# A nanobody against agmatinase, mutation by mutation

Target, agmatinase: MRKISLLGIPHDDNSSYMRGPAEAPAHIRRELHCDAYSMWSETGSDLGAEGRLIDHGDIQFASETDPWDLIEQRVASALASGDPLICLGGDHAITHPIMRAVRSRHPRLTILHIDAHPDIYHSYQDNMRSHTSSFARIMEERLTDRLIQVGLRTINDHHREQFKRFGVEVIEADRFEENLQLDITTPIYLSMDIDGLDPAYAPGVSHREPGGLSTRQVINLLHNIKQPIVAADIVEYNPRCDVSNLTALVAAKLLKEIGGMMLKTAGE

Starting nanobody, numbered sequentially like the target: QVQLQESGGGLVQAGGSLRLSCAASGNISSDYTMGWYRQAPGKEREFVAGIYQDSKTYADSVKGRFTISRDNAKNTVYLQMNSLKPEDTAVYYCAAWDFPEREDYWGQGTQVTVSS

This is the structural model for those sequences.
Amino acid sequence: MRKISLLGIPHDDNSSYMRGPAEAPAHIRRELHCDAYSMWSETGSDLGAEGRLIDHGDIQFASETDPWDLIEQRVASALASGDPLICLGGDHAITHPIMRAVRSRHPRLTILHIDAHPDIYHSYQDNMRSHTSSFARIMEERLTDRLIQVGLRTINDHHREQFKRFGVEVIEADRFEENLQLDITTPIYLSMDIDGLDPAYAPGVSHREPGGLSTRQVINLLHNIKQPIVAADIVEYNPRCDVSNLTALVAAKLLKEIGGMMLKTAGE
Amino acid sequence: QVQLQESGGGLVQAGGSLRLSCAASGNISSDYTMGWYRQAPGKEREFVAGIYQDSKTYADSVKGRFTISRDNAKNTVYLQMNSLKPEDTAVYYCAAWDFPEREDYWGQGTQVTVSS
């Protein structure tokens, strides 16, 4: 039976506006394991089957250890089995050290990034590790061959310069079609920023940007993926901003749909 | 077609300094990203430093000790390595890449050995 690794990364020190995403892994796990909800993906995989989900717990951050080194080490350890990995953030800054570990195992790789924001500023307020700059670091270090960003609706001139510099492939929110066919021929890393969804579907985020994707649109996009999803993250859920745990529930649903696609693209 | 040649490697005592050079031949402009990677025995190749125009990026393990620079008149990129540690022992590779065209160019590598 194919397995899926789960790792919590409760780190939000590089958020620019509001802390809270570090609390997300606990809230997502609570909704994931709630008896009221199905553990089955829409693609017909039982994520609740005994031994299916291997939960590695949450990273414990100590003040003496660089968080980036610890994230990289723990992600590398979770990947050692060869099972696909889902990381629960945290703010979006964590994707950078995650990719250091993922890239070392995948010399051919495409990042599919779903977000309202490009997160590709060179730096923000002189912080090179800002959650708004994660993909600039990823591209500078060559941690992926392609970067495809879907759902963007906050682009400015600096972002356009960065897209040109790094050859970023962009599908803006107003151009999104749920039958979108992505021409990807490599393994995929999926970065799922929950604020890519419209605040009407996912209000529990620090940076609400109206005009976003519905939960159905995101799930349908995931179902069109043909290549193996080797790892993924779900980031920027902020429980402090949530309404009646609606966003926790959306994140838990996306976890199951991503897991289902990991099993399906591996041939289950 | 771009060709890269590294030089300046060698043996140095811990705490010492070395300066690596990477001479580029062919038609290379300041619009290419250039940088340094290293590979220690039994380890994966890892990013060290990169330069694009005036923008510089460093791996966390070398930040504050290493400095990347470019001399466009000589088509040469430098890596000034100060306060060297035994952990810096590796083959250092110069690289140039064109992100939009997804083209990579690599040098042959130069050995750096830091004795304790």
């Amino acid at each position: 039976m194919r397995k899926i690794s789960l790792l919590g990364i409760p780190h939000d020190d590089n958020s620019s506006y509001m802390r809270g995403p570090a609390e997300a892994p606990a809230h997502i796990r609570r909704e994931l394991h709630c008896d009221a909800y199905s553990m089955w993906s829409e693609t017909g995989s039982d994520l609740g089957a005994e031994g299916r989900l291997i939960d590695h717990g949450d990273i414990q951050f100590a003040s003496e250890t660089d968080p980036w080194d610890l994230i990289e080490q723990r992600v590398a350890s979770a990947l050692a089995s060869g099972d696909p990995l889902i990381c629960l953030g945290g703010d979006h800054a964590i994707t950078h050290p995650i990719m250091r570990a993922v890239r070392s195992r995948h010399p051919r790789l495409t990042i599919l990034h779903i977000d309202a924001h490009p997160d590709i500023y060179h730096s923000y307020q002189d912080n090179m590790r800002s959650h708004t700059s994660s993909f600039a670091r990823i591209m500078e270090e060559r941690l992926t061959d392609r970067l495809i960003q879907v759902g963007l609706r906050t682009i400015n001139d600096h972002h356009r310069e960065q897209f040109k510099r790094f050859g970023v492939e962009v599908i803006e929110a107003d151009r999104f079609e749920e039958n979108l066919q992505l021409d990807i021929t490599t393994p995929i890393y999926l970065s799922m920023d929950i604020d890519g969804l419209d605040p009407a579907y996912a209000p529990g985020v620090s940076h609400r940007e109206p005009g976003g994707l519905s939960t159905r649109q995101v799930i349908n996009l995931l179902h069109n993926i043909k290549q193996p999803i080797v790892a993924a993250d779900i980031v920027e859920y902020n429980p402090r901003c949530d309404v009646s745990n609606l966003t926790a529930l959306v994140a838990a649903k996306l976890l199951k749909e991503i897991g289902g696609m990991m099993l399906k693209t591996a041939g289950e | 077609q771009v060709q890269l040649q590294e030089s300046g490697g060698g043996l140095v005592q811990a705490g010492g300094s070395l300066r690596l050079s990477c001479a580029a031949s062919g038609n290379i402009s300041s619009d290419y990203t250039m940088g340094w990677y290293r590979q220690a025995p039994g380890k994966e190749r890892e990013f060290v430093a990169g330069i694009y125009q005036d923008s510089k990026t460093y791996a966390d393990s070398v930040k504050g000790r290493f400095t990347i620079s470019r001399d466009n008149a000589k088509n040469t990129v430098y890596l000034q390595m100060n306060s060297l540690k035994p952990e810096d022992t590796a083959v250092y590779y110069c690289a140039a890449w064109d992100f939009p065209e997804r083209e990579d160019y690599w040098g042959q590598g130069t050995q750096v050995t830091v004795s304790s």

All structures and effects on binding described here were inferred by computation rather than observed in experiments.

## Step 1: Tyr52 to Arg, Thr57 to Ser, Phe99 to Asn and Pro100 to Leu

The starting nanobody was the first template, the design to be mutated and used for comparison. In its CDR2 loop, Tyr52 rested against the target's Arg165, and Thr57 hydrogen-bonded to Glu140. In CDR3, Phe99 lay against the target's Met139, Arg142 and Phe166, while Pro100 grazed Lys164, Arg165 and Gly167.

Mutating all four was predicted to leave the binder much less able to bind, and the template stayed. No reliable complex emerged. Arg52 may have been repelled by the target's Arg165, but no single mutation could be blamed.

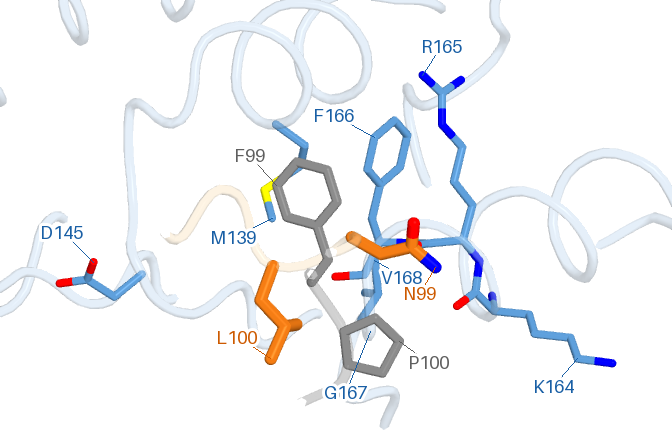
Phe99 to Asn and Pro100 to Leu are overlaid on the earlier pose near the target's Met139, Arg165 and Phe166, with old side chains gray, new ones orange and target residues blue. Dashes in these pictures mark polar contacts in a single prediction; the text goes by what most predictions agree on, which may be fewer bonds.

## Step 2: Thr33 to Asn and Ser55 to Arg

The binder's Thr33, in CDR1, had no lasting contact with the target. Ser55, in CDR2, only brushed the target's His122 and Arg165.

As I read the prediction, this pair was a large gain for binding, and it became the template. Asn33 hydrogen-bonded to the target's Arg165. Arg55 lay against His122, formed a salt bridge with Glu161 and hydrogen-bonded to Gln162. Its long, positive side chain apparently reached partners that serine could not, at the price of approaching the equally positive Arg165. Since both mutations added contacts, either or both could have supplied the gain.

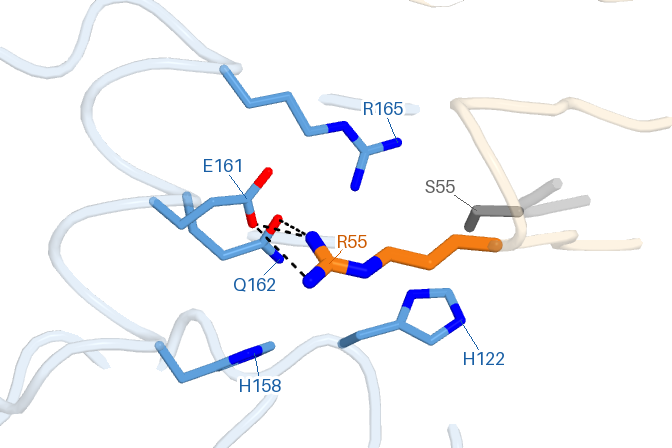
Ser55 to Arg is shown with the target's His122, Glu161, Gln162 and Arg165.

## Step 3: Phe99 to Ala

This mutation removed the CDR3 ring that lay against the target's Met139, Arg142 and Phe166.

As far as predicted binding went, it was beneficial, and it was carried forward. Ala99 only skimmed the target's Arg165, Phe166 and Gly167. However, the binder's Asn33 gained a hydrogen bond to the Arg165 backbone, and its Arg102 no longer pressed against the target's like-charged Arg146. Removing bulk may have let the loops settle more comfortably. A side chain can touch several residues without being the best fit.

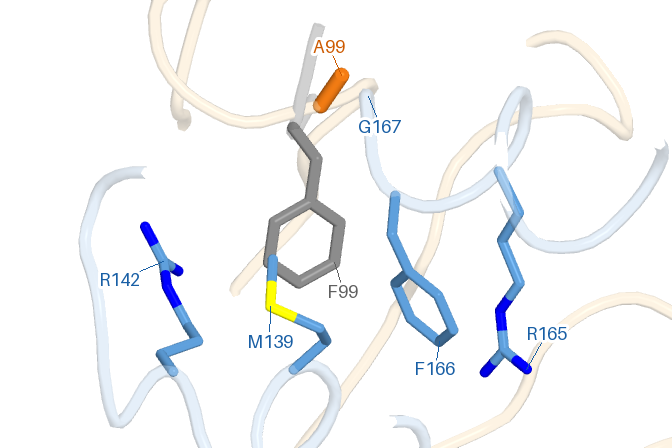
Phe99 to Ala is shown with the target's Met139, Arg142 and Phe166.

## Step 4: Asn33 to Tyr and Arg55 to Ser

The binder's Asn33 hydrogen-bonded to both the side chain and backbone of the target's Arg165. Arg55 engaged His122, Glu161 and Gln162.

With both mutations applied, predicted binding was sharply reduced, so neither was kept. The variant had no dependable pose. Serine was probably too short to reach Glu161, and tyrosine may have been too bulky to reproduce asparagine's bonds.

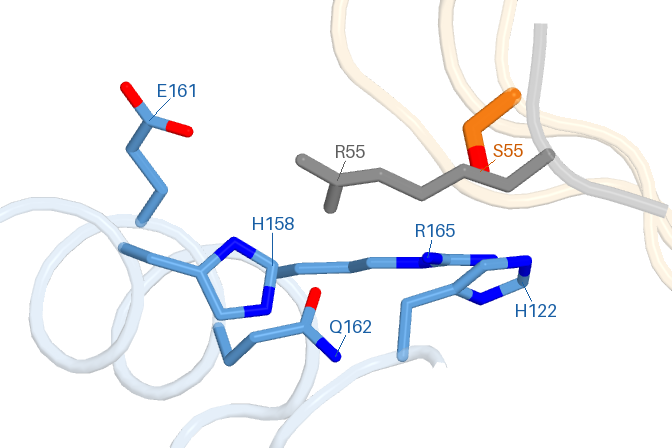
Arg55 to Ser is shown with the target's His122, Glu161 and Gln162.

## Step 5: Asn33 to Gln, Arg55 to Asn, Pro100 to Ser and Asp104 to Leu

The binder's Asn33 and Arg55 held the same partners as before. In CDR3, Pro100 now rested on the target's Phe166, and Asp104 formed a salt bridge with Arg142.

Mutated this way, the binder was expected to bind far less strongly, and the template was retained. Its position on the target was uncertain. Neutral residues at 55 and 104 could form neither salt bridge, a plausible cost, although the other mutations may have contributed.

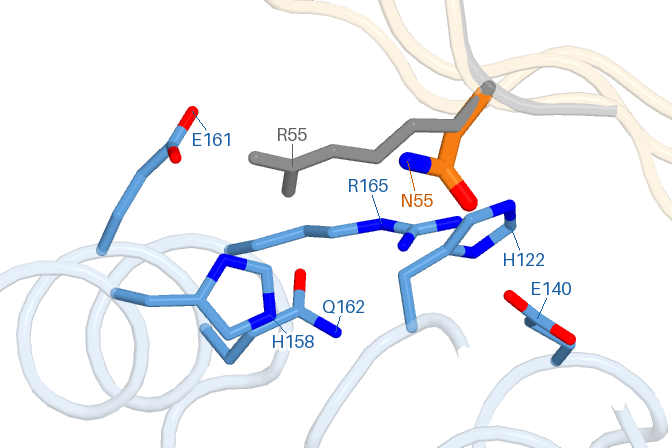
Arg55 to Asn is overlaid on the earlier pose beside the target's His122, Glu161 and Gln162.

## Step 6: Arg55 to Ser and Pro100 to Thr

The binder's Arg55 touched the target's His122, Glu161 and Gln162, and Pro100 touched Phe166. This time Asn33 was left in place.

Against the template, the variant's predicted binding was judged much worse, and it was set aside. Ser55 merely brushed the target's His122 and Arg165, and Thr100 found no stable partner. Among other shifts, the binder's Thr57 lost touch with Met128, and its Arg102 again approached Arg146. Losing the Arg55 network was a likely cause, though replacing a rigid proline could also have loosened CDR3.

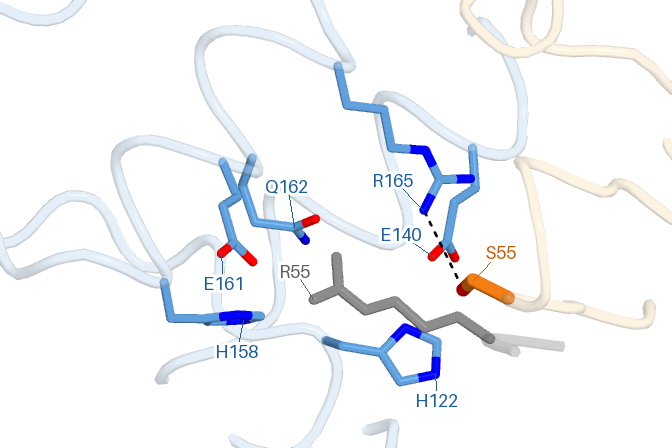
Arg55 to Ser is shown with the target's His122, Glu140, Glu161 and Arg165.

## Step 7: Lys56 to Thr

The binder's Lys56, in CDR2, made only glancing contact with the target's His122 and Met128.

The threonine variant was predicted to be about as able to bind, and the template did not change. Thr56 grazed the same residues, suggesting that lysine's length and charge contributed little here.

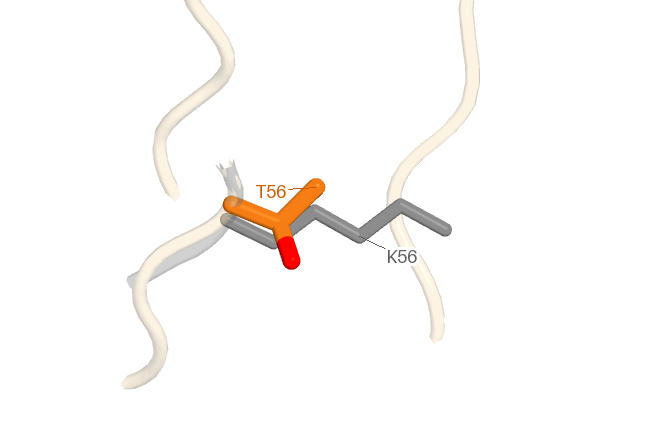
Lys56 to Thr is shown, with no target residue close enough to be drawn.

## Step 8: Ser30 to Asp, Lys56 to Thr, Asp98 to Asn and Arg102 to Lys

The binder's Ser30 in CDR1, and Asp98 and Arg102 in CDR3, had no persistent target contacts. Lys56 still skimmed the target's His122 and Met128.

The way I saw it, this set was a predicted gain for binding, and all four mutations entered the template. Thr56 made a backbone hydrogen bond with the target's His122, while the other three remained out of contact. Because Thr56 alone had been neutral, the gain presumably needed at least one of the others, perhaps through loop shape. The contacts did not reveal which.

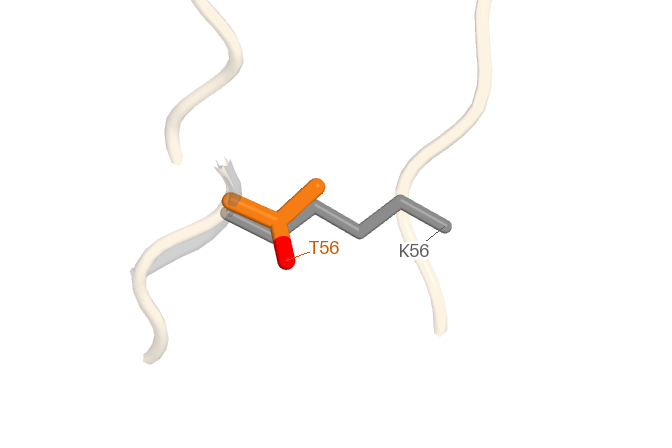
Lys56 to Thr is shown without target residues, none being near enough to draw.

## Step 9: Tyr52 to Trp, Arg55 to Tyr, Thr56 to Leu and Thr57 to Gly

All four lay in CDR2. Tyr52 leaned on the target's Arg165, Arg55 engaged His122, Glu161 and Gln162, and Thr56 had its backbone bond with His122. Thr57 nestled against Met128, Arg137 and Glu140, hydrogen-bonding to the last.

For modelled binding, the combination was detrimental, and it was dropped. Trp52 lay against the target's Glu161 and Arg165, and Tyr55 against His122 and His158, but Leu56 and Gly57 hardly reached the surface. The binder's Asp60 gained a salt bridge with the target's Arg100. The new contacts apparently could not replace the polar bonds lost at 55, 56 and 57.

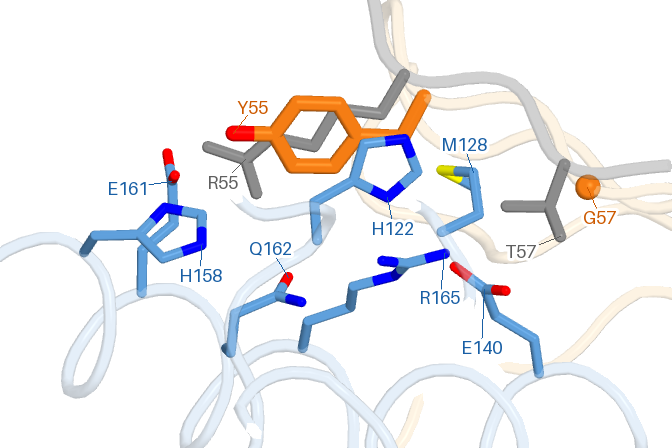
Arg55 to Tyr and Thr57 to Gly are shown with the target's His122, Glu140, His158 and Glu161.

## Step 10: Tyr52 to Lys

Here the only mutation was at the binder's Tyr52, which rested against the target's Arg165.

With lysine in place, computed binding was greatly reduced, and tyrosine stayed. No convincing pose was found. An aromatic ring can lie flat against an arginine, whereas lysine offered no such face and probably brought a repelling charge.

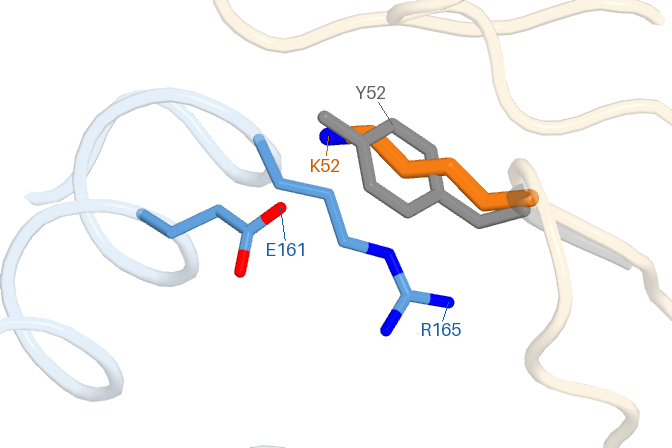
Tyr52 to Lys is overlaid on the earlier pose near the target's Glu161 and Arg165.

## Step 11: Tyr52 to Met

The binder's Tyr52, still against the target's Arg165, was replaced by a flexible, uncharged side chain.

This binder was predicted to bind much less strongly, and it was not kept. Met52 still touched Arg165, while the binder's Thr57 lost contact with the target's Arg137. Such small differences hardly explained so large a loss. Still, charge could not be the whole story at 52, and tyrosine's flat ring or hydroxyl probably mattered.

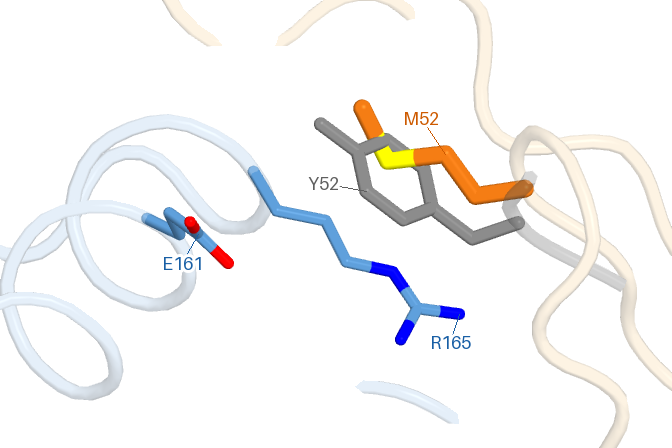
Tyr52 to Met is shown with the target's Glu161 and Arg165.

## Step 12: Tyr52 to Lys and Gln53 to Glu

Next to the binder's Tyr52 and its contact with Arg165, Gln53 lightly touched the target's Glu161.

Compared with the template, predicted binding was judged far worse, and the pair was discarded. The complex could not be modelled reliably. Lys52 alone had already caused a large loss, and Glu53, presumably near the negative Glu161, did not rescue it.

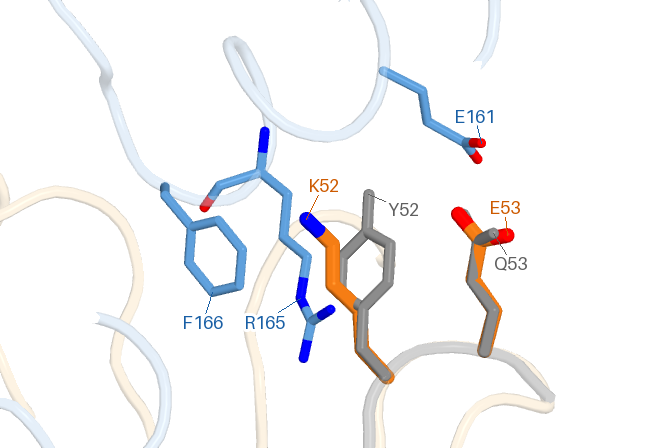
Tyr52 to Lys and Gln53 to Glu are overlaid on the earlier pose near the target's Glu161, Arg165 and Phe166.

## Step 13: Tyr52 to Asp, Arg55 to Glu, Ala99 to Pro and Pro100 to Thr

The binder's Tyr52 met the target's Arg165, and Arg55 paired with Glu161. In this template, Ala99 rested on Phe166 and Pro100 on Lys164.

The variant was predicted to be far less able to bind, so the template stood. No trustworthy pose resulted. Acidic residues might seem to suit the target's Arg165, but Asp52 lacked the ring and Glu55 probably faced Glu161. Moving the proline could also have reshaped CDR3.

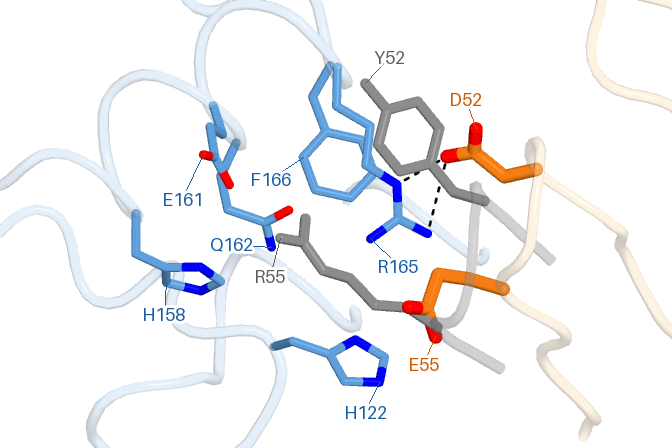
Arg55 to Glu and Tyr52 to Asp are shown with the target's His122, Glu161 and Arg165.

## Step 14: Tyr52 to Phe and Trp97 to Arg

The binder's Tyr52 lay against the target's Arg165, and Trp97, in CDR3, against Arg142 and Phe166.

To my eye, the prediction made this a large loss for binding, and neither mutation was adopted. The binder's placement was unresolved. Arg97 probably put a positive charge beside the target's Arg142 while removing a broad ring. Phe52 lacked only the hydroxyl, but its own effect could not be separated.

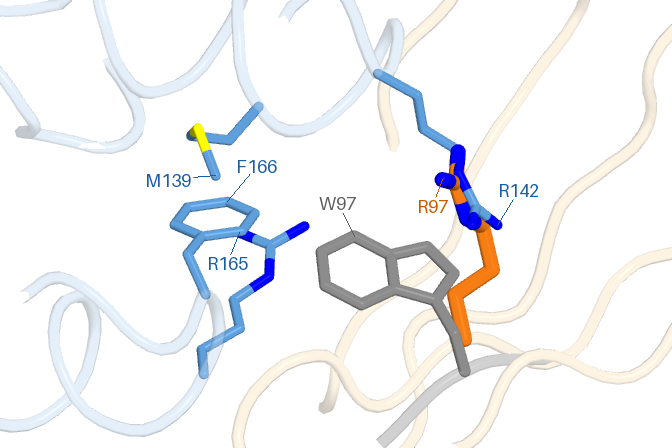
Trp97 to Arg is overlaid on the earlier pose near the target's Met139, Arg142 and Phe166.

## Step 15: Thr57 to Ile

The binder's Thr57 sat against the target's Met128, Arg137 and Glu140, with a hydrogen bond to Glu140.

As far as predicted binding went, isoleucine was strongly detrimental, and threonine was retained. No well-defined complex emerged. Isoleucine branches like threonine but is larger and has no hydroxyl, so it probably lost the hydrogen bond and may have crowded a charged patch.

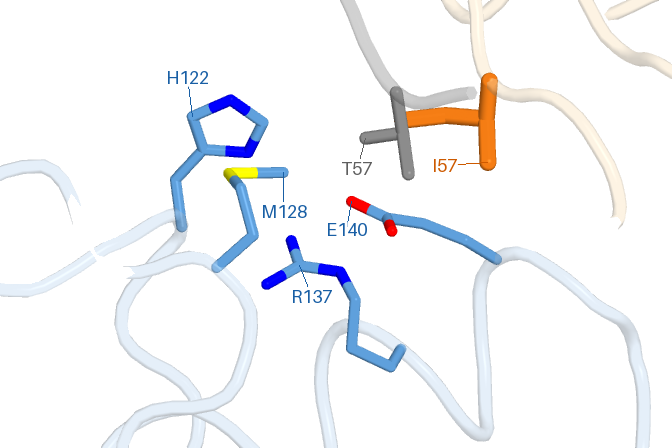
Thr57 to Ile is shown with the target's Met128, Arg137 and Glu140.

## The resulting design

The best design was the template from step 8, carrying Asp30, Asn33, Arg55, Thr56, Asn98, Ala99 and Lys102. It was predicted to bind far better than the starting nanobody, with a confidently modelled interface.

Final sequence: QVQLQESGGGLVQAGGSLRLSCAASGNISDDYNMGWYRQAPGKEREFVAGIYQDRTTYADSVKGRFTISRDNAKNTVYLQMNSLKPEDTAVYYCAAWNAPEKEDYWGQGTQVTVSS

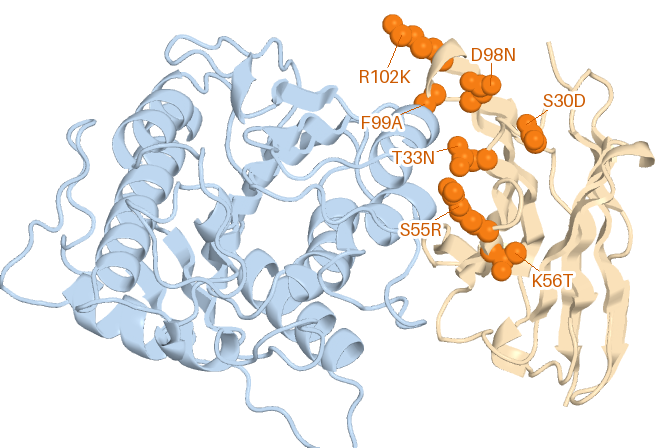
The final complex is shown with the target pale blue, the binder pale orange and the side chains that differ from the start as orange spheres.

## What agmatinase wanted from a binder

Along the target's helix carrying Glu161, Gln162 and Arg165, the predictions favored tyrosine at binder position 52, a small hydrogen-bonding amide at 33 and a long, positive arginine at 55. The last two arrived together, so their separate worth remained uncertain. Beside the target's Glu140, they favored a small hydroxyl-bearing side chain, Thr57.

Around the target's Arg142 and Phe166, the favored design had aromatic Trp97, acidic Asp104 and small Ala99, with Pro100 against Lys164, although only position 99 was tested alone. The binder's framework added contacts that were never varied: Tyr37 and Phe47 around the target's Glu140 to Arg142, Glu44 with Ser104, and Asp60 with Arg129.

The predictions argued most directly against lysine or methionine at 52, isoleucine at 57 and bulky phenylalanine at 99. Combined mutations also cautioned against giving up Arg55 or placing a positive charge at 97. Overall, they favored rings against the target's arginines, well-placed polar partners for its glutamates and little bulk at position 99.